Designing a minibinder against the DUF1990 domain-containing protein of Corynebacterium hindlerae

Target sequence: MAPVTYPQKYIGISRNLSTHQGLLEAAGWHCFRIRSRIGTGKAAFETACGRLMAWEMQRHAGLRPLIDDHTVTLHLGPIKHRCFIVHAEQTAESACASYGTMPGHWESGEESFRVWMEADAVWAECAAFSRPQSWVTKIGGPVARLGQRIMARRYLGALVTSD

Starting binder sequence: DRAEKARQGIKHLIVFSAYVENLVRTGEPGEPENREQLRMADKFRRFLERKLAKIEAGEDDGANDAAEYQ

Co-folded model of the target and the binder:
Amino acid sequence: MAPVTYPQKYIGISRNLSTHQGLLEAAGWHCFRIRSRIGTGKAAFETACGRLMAWEMQRHAGLRPLIDDHTVTLHLGPIKHRCFIVHAEQTAESACASYGTMPGHWESGEESFRVWMEADAVWAECAAFSRPQSWVTKIGGPVARLGQRIMARRYLGALVTSD
Amino acid sequence: DRAEKARQGIKHLIVFSAYVENLVRTGEPGEPENREQLRMADKFRRFLERKLAKIEAGEDDGANDAAEYQ
């Protein structure tokens, strides 16, 4: 059993968020997706995949990821949030990593990151569902939502190879 | 105890709010500064700092943190 804060039946569905968004929102989950074109060509694709799989997105946003077995702990100063890595896969056509929150995290939810090609265009996406699970998030909600959007842009910015 | 948990939670929110302010301020190259986002984060950080000061002065135990401003 994965040690995540959300129901086991939701594990992995952040990878198919567009399909499940209506049901998740009806059940009280906030859904977030951001997609951007990050480069062109096979070399750009391979570089972006390597960065995604090496946790460079989180480092680019100023977090310090520490991996232990199937857990990644994301550090921001004194804040540390434990997440369980629910998916990590790289193929010739795509790379995807997903993690869900563990007890003690401010929020309950799952986030997925994907890089893929469409013809010679390289695309990346961040998709997540979440809801608060601490009193901290109740009073910090507006800043948490703003932070989510801006952090996701920083994550995807780490994958751009022509900058 | 409850007051200590509230104090730690507020301190962590202040850290996170300052981090978000920095991300908004430093943006990606060529992106304009978003004044409304900065105003929102600044207002919230100042609220948290006042709350922390009250807790540290013994004027608030943090028990009603979620309800006091919502």

Structures and outcomes here are all computed: a prediction, not an assay, decides each verdict.

The first variant is I10->K/L23->F. In the starting binder, our incumbent, I10 rests on target W135, while L23 meets target I150, M151 and R154. Owing to these substitutions, the complex is predicted to weaken. The binder shifts, K10 finds no steady partner, and F23 loses target M151. Lysine probably replaces the hydrophobic contact poorly, though either change could be responsible.

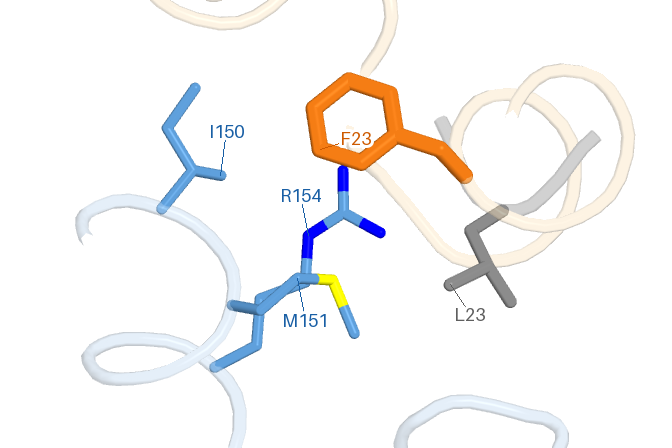
L23->F near target I150, M151 and R154, with the old binder laid onto the new pose (old side chain gray, new orange, target residues blue). These views use one predicted model apiece and draw its polar contacts as dashes; the text follows the consensus of the predictions, so the two can differ.

Next is V20->D/Q37->Y. Binder V20 lies against target V143, L146 and G147, and binder Q37 also touches L146. This pair is likely very detrimental to binding, relative to the incumbent. In a shifted pose, D20 only grazes target M151, and Y37 takes over the valine's patch. Burying a carboxylate on a nonpolar surface is costly, and the tyrosine may also displace the first helix.

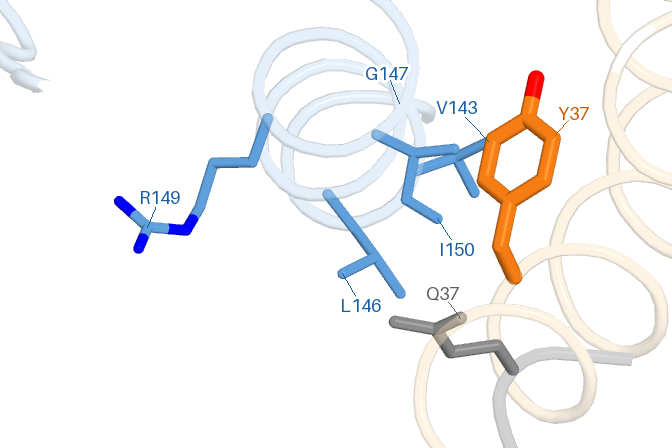
Q37->Y beside target V143, L146, G147 and I150.

L13->I/F16->Y alters the binder's first helix, where L13 contacts target W106, V136 and I139, and F16 contacts target W106, V143 and M151. The variant is predicted to underperform the incumbent by a wide margin. I13 loses target I139, and Y16 loses target V143. Moving a branch and adding a hydroxyl look conservative, but this hydrophobic surface seems sensitive to shape, polarity or both.

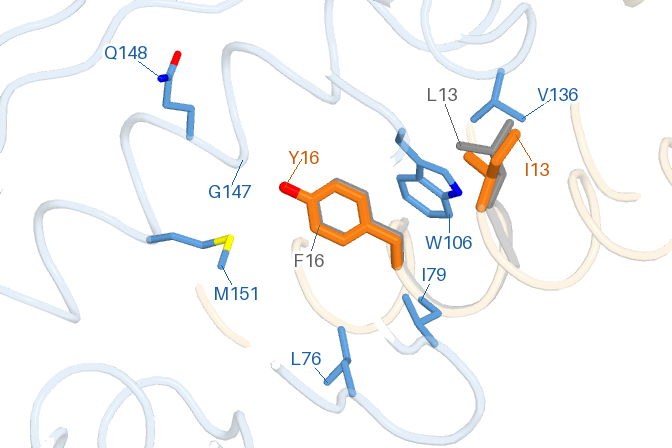
L13->I/F16->Y with target W106, V136 and M151.

Consider K5->Q/Q37->E. Binder K5 brushes target W135, and binder Q37 rests on target L146. Carrying these substitutions, the modelled complex appears more stable, and the variant becomes the incumbent. Q5 has no steady contact, whereas E37 keeps L146, adds target I150 and forms salt bridges with target R149 and R153. Glutamate is the likelier contributor: its methylenes can cover nonpolar residues while its charge reaches the arginines.

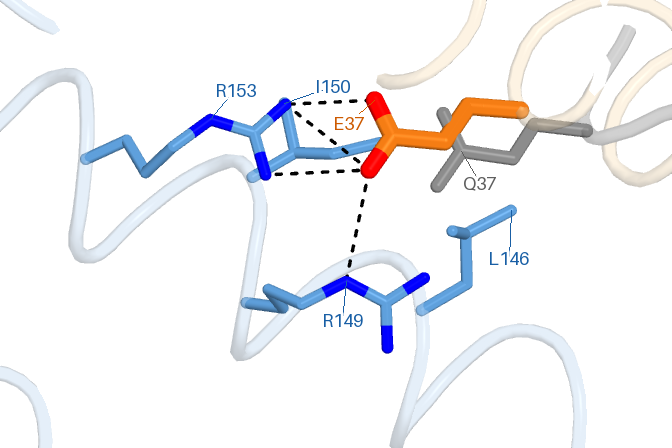
Q37->E among target L146, R149, I150 and R153.

In V15->G/A66->E, the binder's valine touches target P78 and its alanine has no steady partner. The computed verdict is inconsequential, so the incumbent stays. G15 gives up the proline, while E66 settles against target W135. The loss and the gain may offset each other.

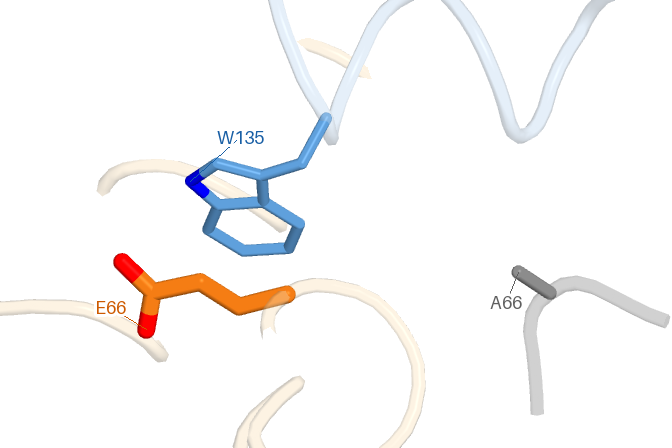
A66->E beside target W135, with the old binder laid onto the new pose.

E37->Q/F44->L replaces the binder's bridging glutamate and a ring that covers target I139, G140, P142 and V143. With these changes, the predicted complex weakens greatly. Q37 retains only target L146, and L44 only target V143. Losing the salt bridges and shrinking the hydrophobic cover plausibly both matter.

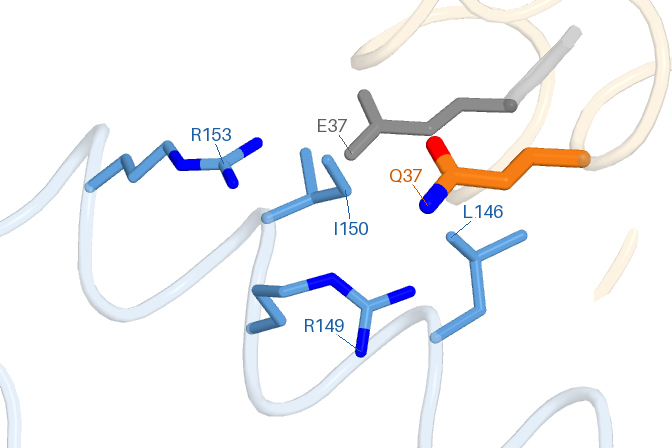
E37->Q facing target L146, R149, I150 and R153.

Now take Y19->H/E37->W. Binder Y19 hydrogen bonds to the backbone of target A61 and lies against target L76 and M151; binder E37 pairs with target R149 and R153. The combination is expected to be detrimental to binding. H19 keeps the hydrogen bond but loses M151. W37 spreads over target V143, L146, G147 and I150 as the binder moves, and this packing apparently cannot repay the lost contacts and charge pairs.

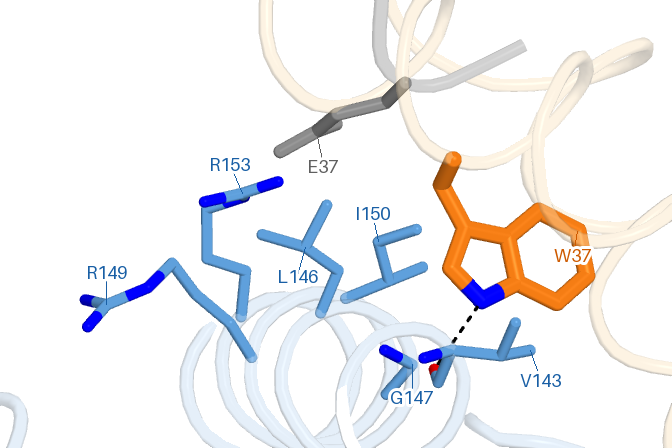
E37->W with target V143, L146, R149 and R153.

E37->Y/D61->V changes the same arginine-bound glutamate and a binder loop residue with no steady contact. In the prediction, it falls far behind the incumbent. Y37 covers the patch that tryptophan did, V61 reaches target W135, and the pose shifts. Again the salt bridges are gone, suggesting that added nonpolar contact is a poor exchange for them.

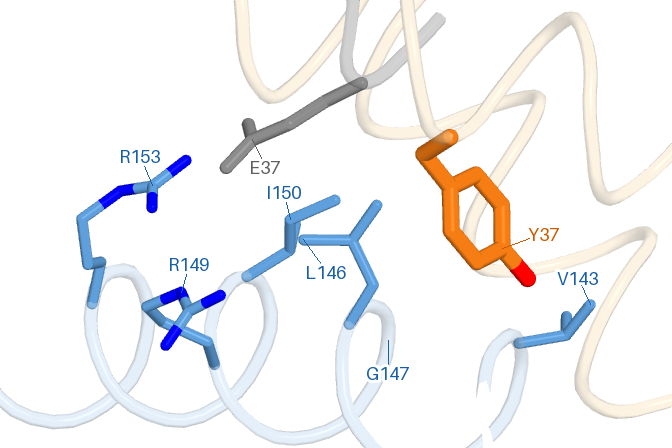
E37->Y with target V143, L146, R149 and R153.

For L13->M/A41->S, binder L13 starts among target W106, V136, I139 and G140, and binder A41 just reaches target L146. The modelled complex appears as stable as the incumbent, which is retained. M13 keeps W106 and V136 and trades the others for target T137, while S41 grazes target V143. Flexible methionine can probably adapt to the space leucine fills.

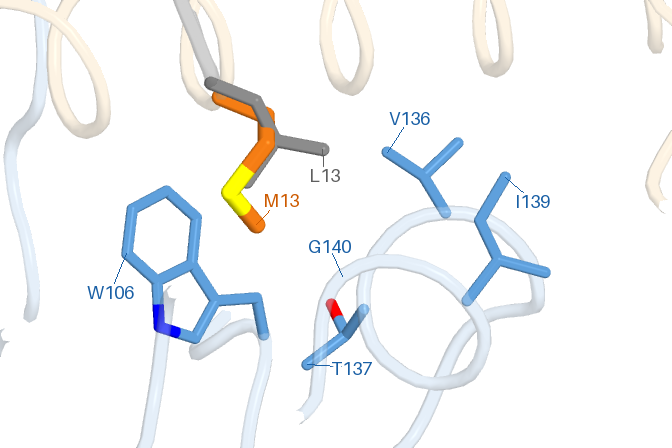
L13->M near target W106, V136 and T137.

L13->I/E31->K changes that same leucine, along with a binder glutamate paired with target R153. The predicted verdict is detrimental. I13 again loses target I139, and K31 has no steady partner. Placing a positive charge near arginine is a plausible cost, although the isoleucine may contribute too.

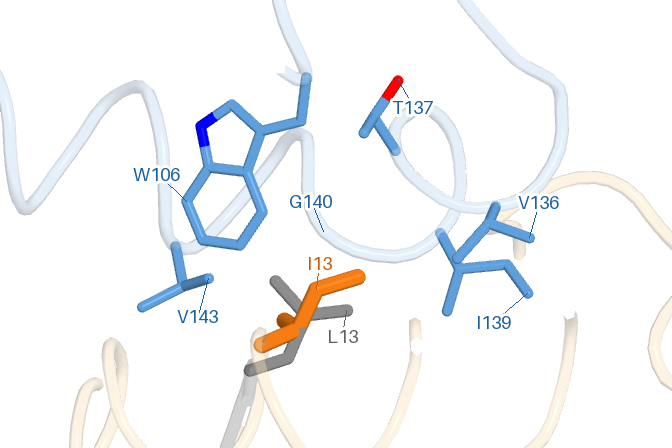
L13->I near target W106, V136, I139 and G140.

In E37->W/G62->N, the binder's glutamate bridges to target R149 and R153, and its loop glycine skims target W135. As a result of this pair, the complex is predicted to weaken sharply. N62 makes no steady contact. W37 hydrogen bonds to the backbone of target V143, but the salt bridges at this position vanish, and binder F16 and V20 lose target V143 and L146, respectively. The large ring may crowd out the first helix.

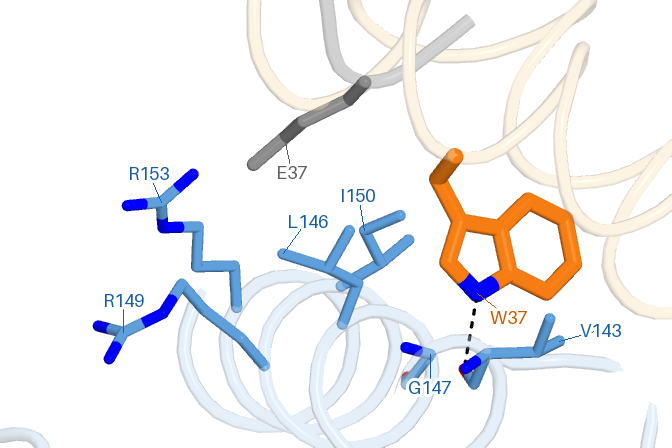
E37->W beside target V143, L146, G147 and I150.

Turn to H12->Q/N34->L. Binder H12 touches target P78, I79 and W106, while binder N34 has no steady contact. The pair is predicted to be highly beneficial for binding and becomes the incumbent. Q12 keeps I79 and W106, and L34 meets target I150. The binder also repositions: its R2 and Q5 engage target W135 and S134, while its L13 leaves target W106 and V136. Leucine against isoleucine is a natural hydrophobic match, but the gain could come from either substitution or from the new pose they produce.

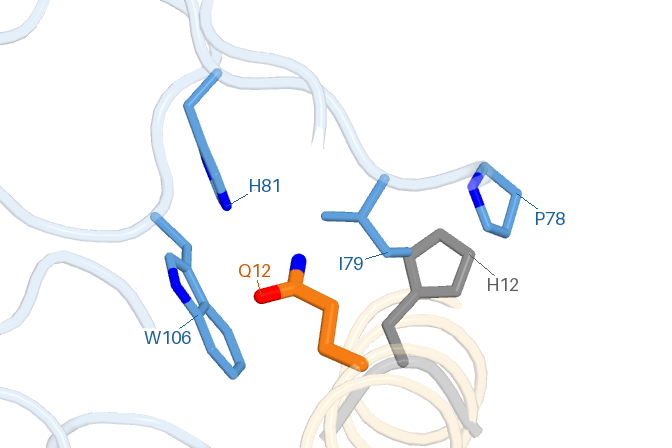
H12->Q among target P78, I79, H81 and W106.

E37->V/A41->V starts from this new pose, where binder E37 lies on target V143, L146 and I150 without its earlier salt bridges, and binder A41 brushes V143. The variant is computed to underperform the incumbent. V37 loses V143, V41 still only brushes it, and binder E33 and E36 come off L146. A short, branched side chain may lack reach, and valine also suits helices less well.

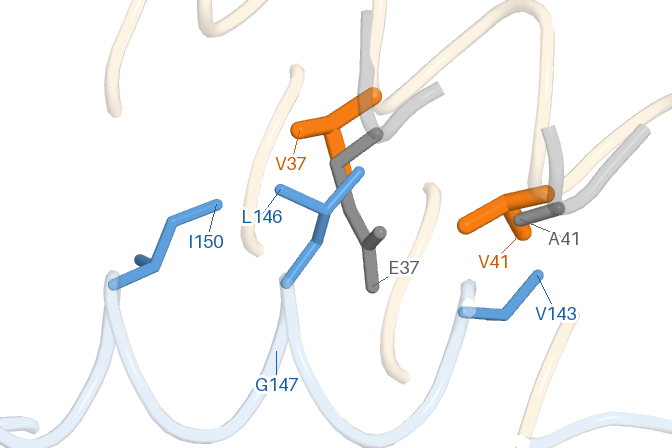
E37->V/A41->V opposite target V143, L146 and I150.

Next comes E33->Y/F44->Y. Binder E33 touches target L146 and pairs with target R153; binder F44 covers target V136, I139, G140 and V143. Carrying both tyrosines, the modelled complex appears less stable. Y33 keeps L146 but loses the salt bridge. Y44 keeps its neighbours and adds hydrogen bonds to the target backbone at V136 and G140. The lost charge pair is the more visible cost, though stripping water from the new hydroxyl could be another.

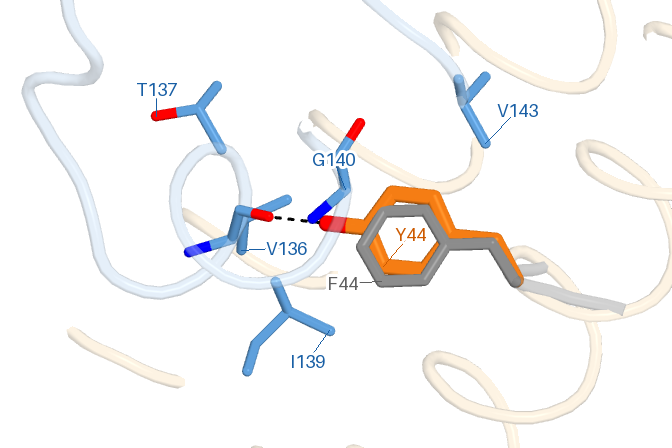
F44->Y with target V136, I139, G140 and V143.

In L13->F/L23->E, binder L13 begins in slight contact with target V143, and binder L23 leans on target R154. The computed verdict is strongly detrimental. F13 reaches a broad patch including target W106 and V136, and E23 forms a salt bridge with R154. However, the pose shifts, and binder R2 and Q5 lose target W135 and S134, respectively. Attractive local contacts seem to come at the expense of the overall fit.

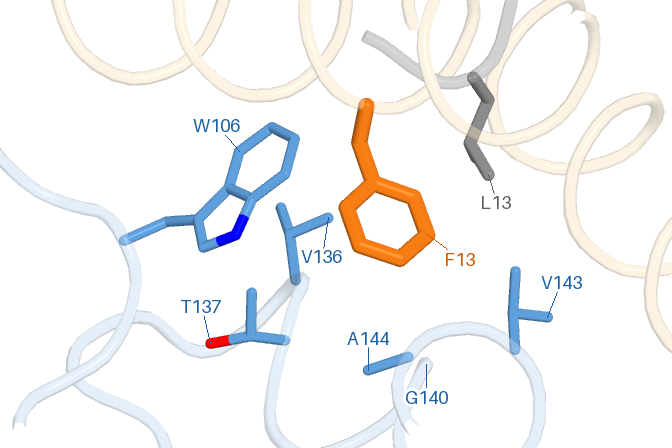
L13->F near target W106, V136, T137 and V143.

V15->I/M40->K involves a binder valine on target L76, P78 and I79, and a binder methionine on target P142, V143 and L146. The complex is predicted to hold about as before, and the incumbent stays. I15 loses L76, and K40 keeps only L146. These positions appear tolerant, perhaps because both replacements still offer some hydrocarbon surface.

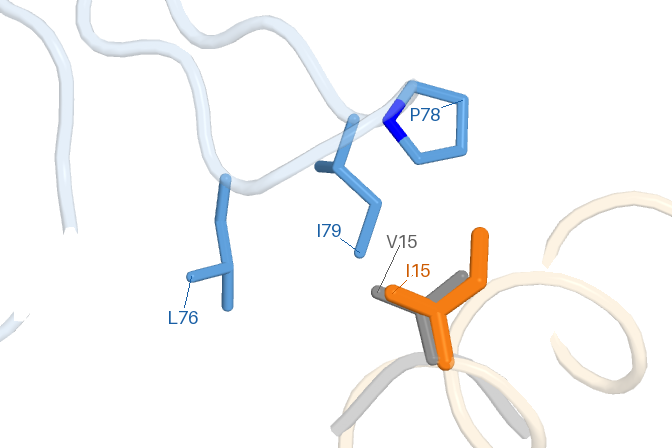
V15->I beside target L76, P78 and I79.

Consider Y19->I/I55->F. Binder Y19 now sits among target A61, L76, M151 and R154, hydrogen bonding to the A61 backbone and to R154, while binder I55 grazes target W135. The pair is expected to harm binding relative to the incumbent. F55 settles on W135, but I19 makes only glancing contacts. Isoleucine lacks tyrosine's length and hydroxyl, which probably explains the loss.

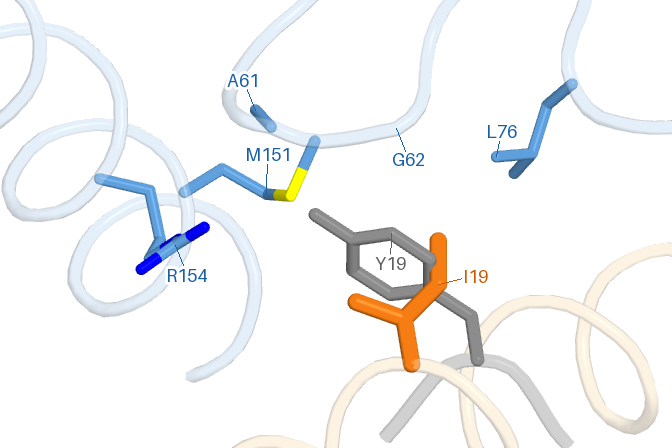
Y19->I with target A61, L76, M151 and R154.

In E36->L/A41->V, binder E36 touches target L146 and binder A41 skims target V143. The variant roughly matches the incumbent in the prediction and is not carried forward. Both new side chains keep those same contacts. Since V41 is tolerated here, the earlier loss with E37->V/A41->V more likely arises at position 37.

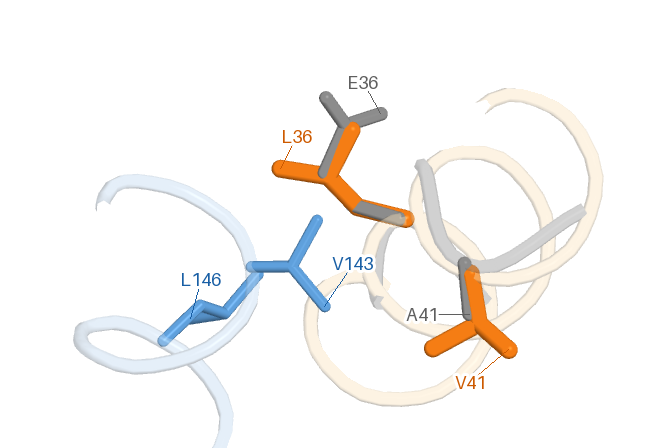
E36->L/A41->V opposite target V143 and L146.

The best design overall carries K5->Q/H12->Q/N34->L/Q37->E and is predicted to bind far better than the start, with a confidently modelled interface.

Final sequence: DRAEQARQGIKQLIVFSAYVENLVRTGEPGEPELREELRMADKFRRFLERKLAKIEAGEDDGANDAAEYQ

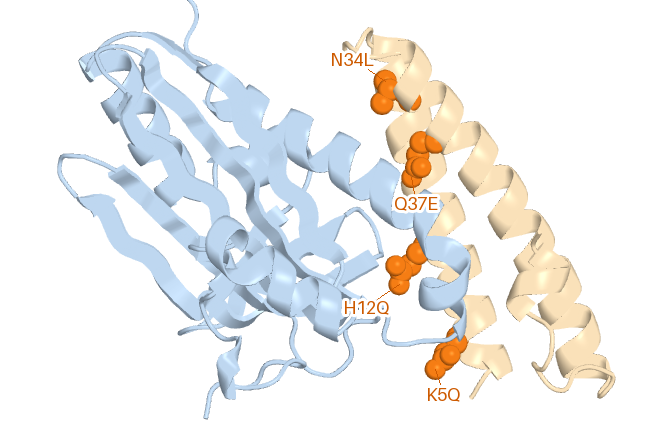
The whole final complex, with the target pale blue, the binder pale orange, and side chains that differ from the start as orange spheres.

The predictions favor a binder that covers the target's hydrophobic stretch from W135 to M151 and offers acids to the arginines beside it. Because substitutions come in pairs, preferences at single positions remain inferences. On the binder's first helix, they point to glutamine at 12 by target I79 and W106, phenylalanine at 16, a hydrogen-bonding tyrosine at 19, and aliphatic residues at 20 and 23, with R2 and Q5 holding target W135. Further along, they favor leucine at 34 against target I150, glutamate at 37, phenylalanine at 44, and glutamates at 28 and 33 for target R154 and R153. Binder positions 15, 36, 40 and 41 appear more forgiving.

The predictions disfavor aromatics or valine at binder position 37, isoleucine or phenylalanine at 13, aspartate at 20, smaller side chains at 19 or 44, and removing acids that pair with the target's arginines. A new contact is worth judging by what the rest of the interface gives up to make room for it.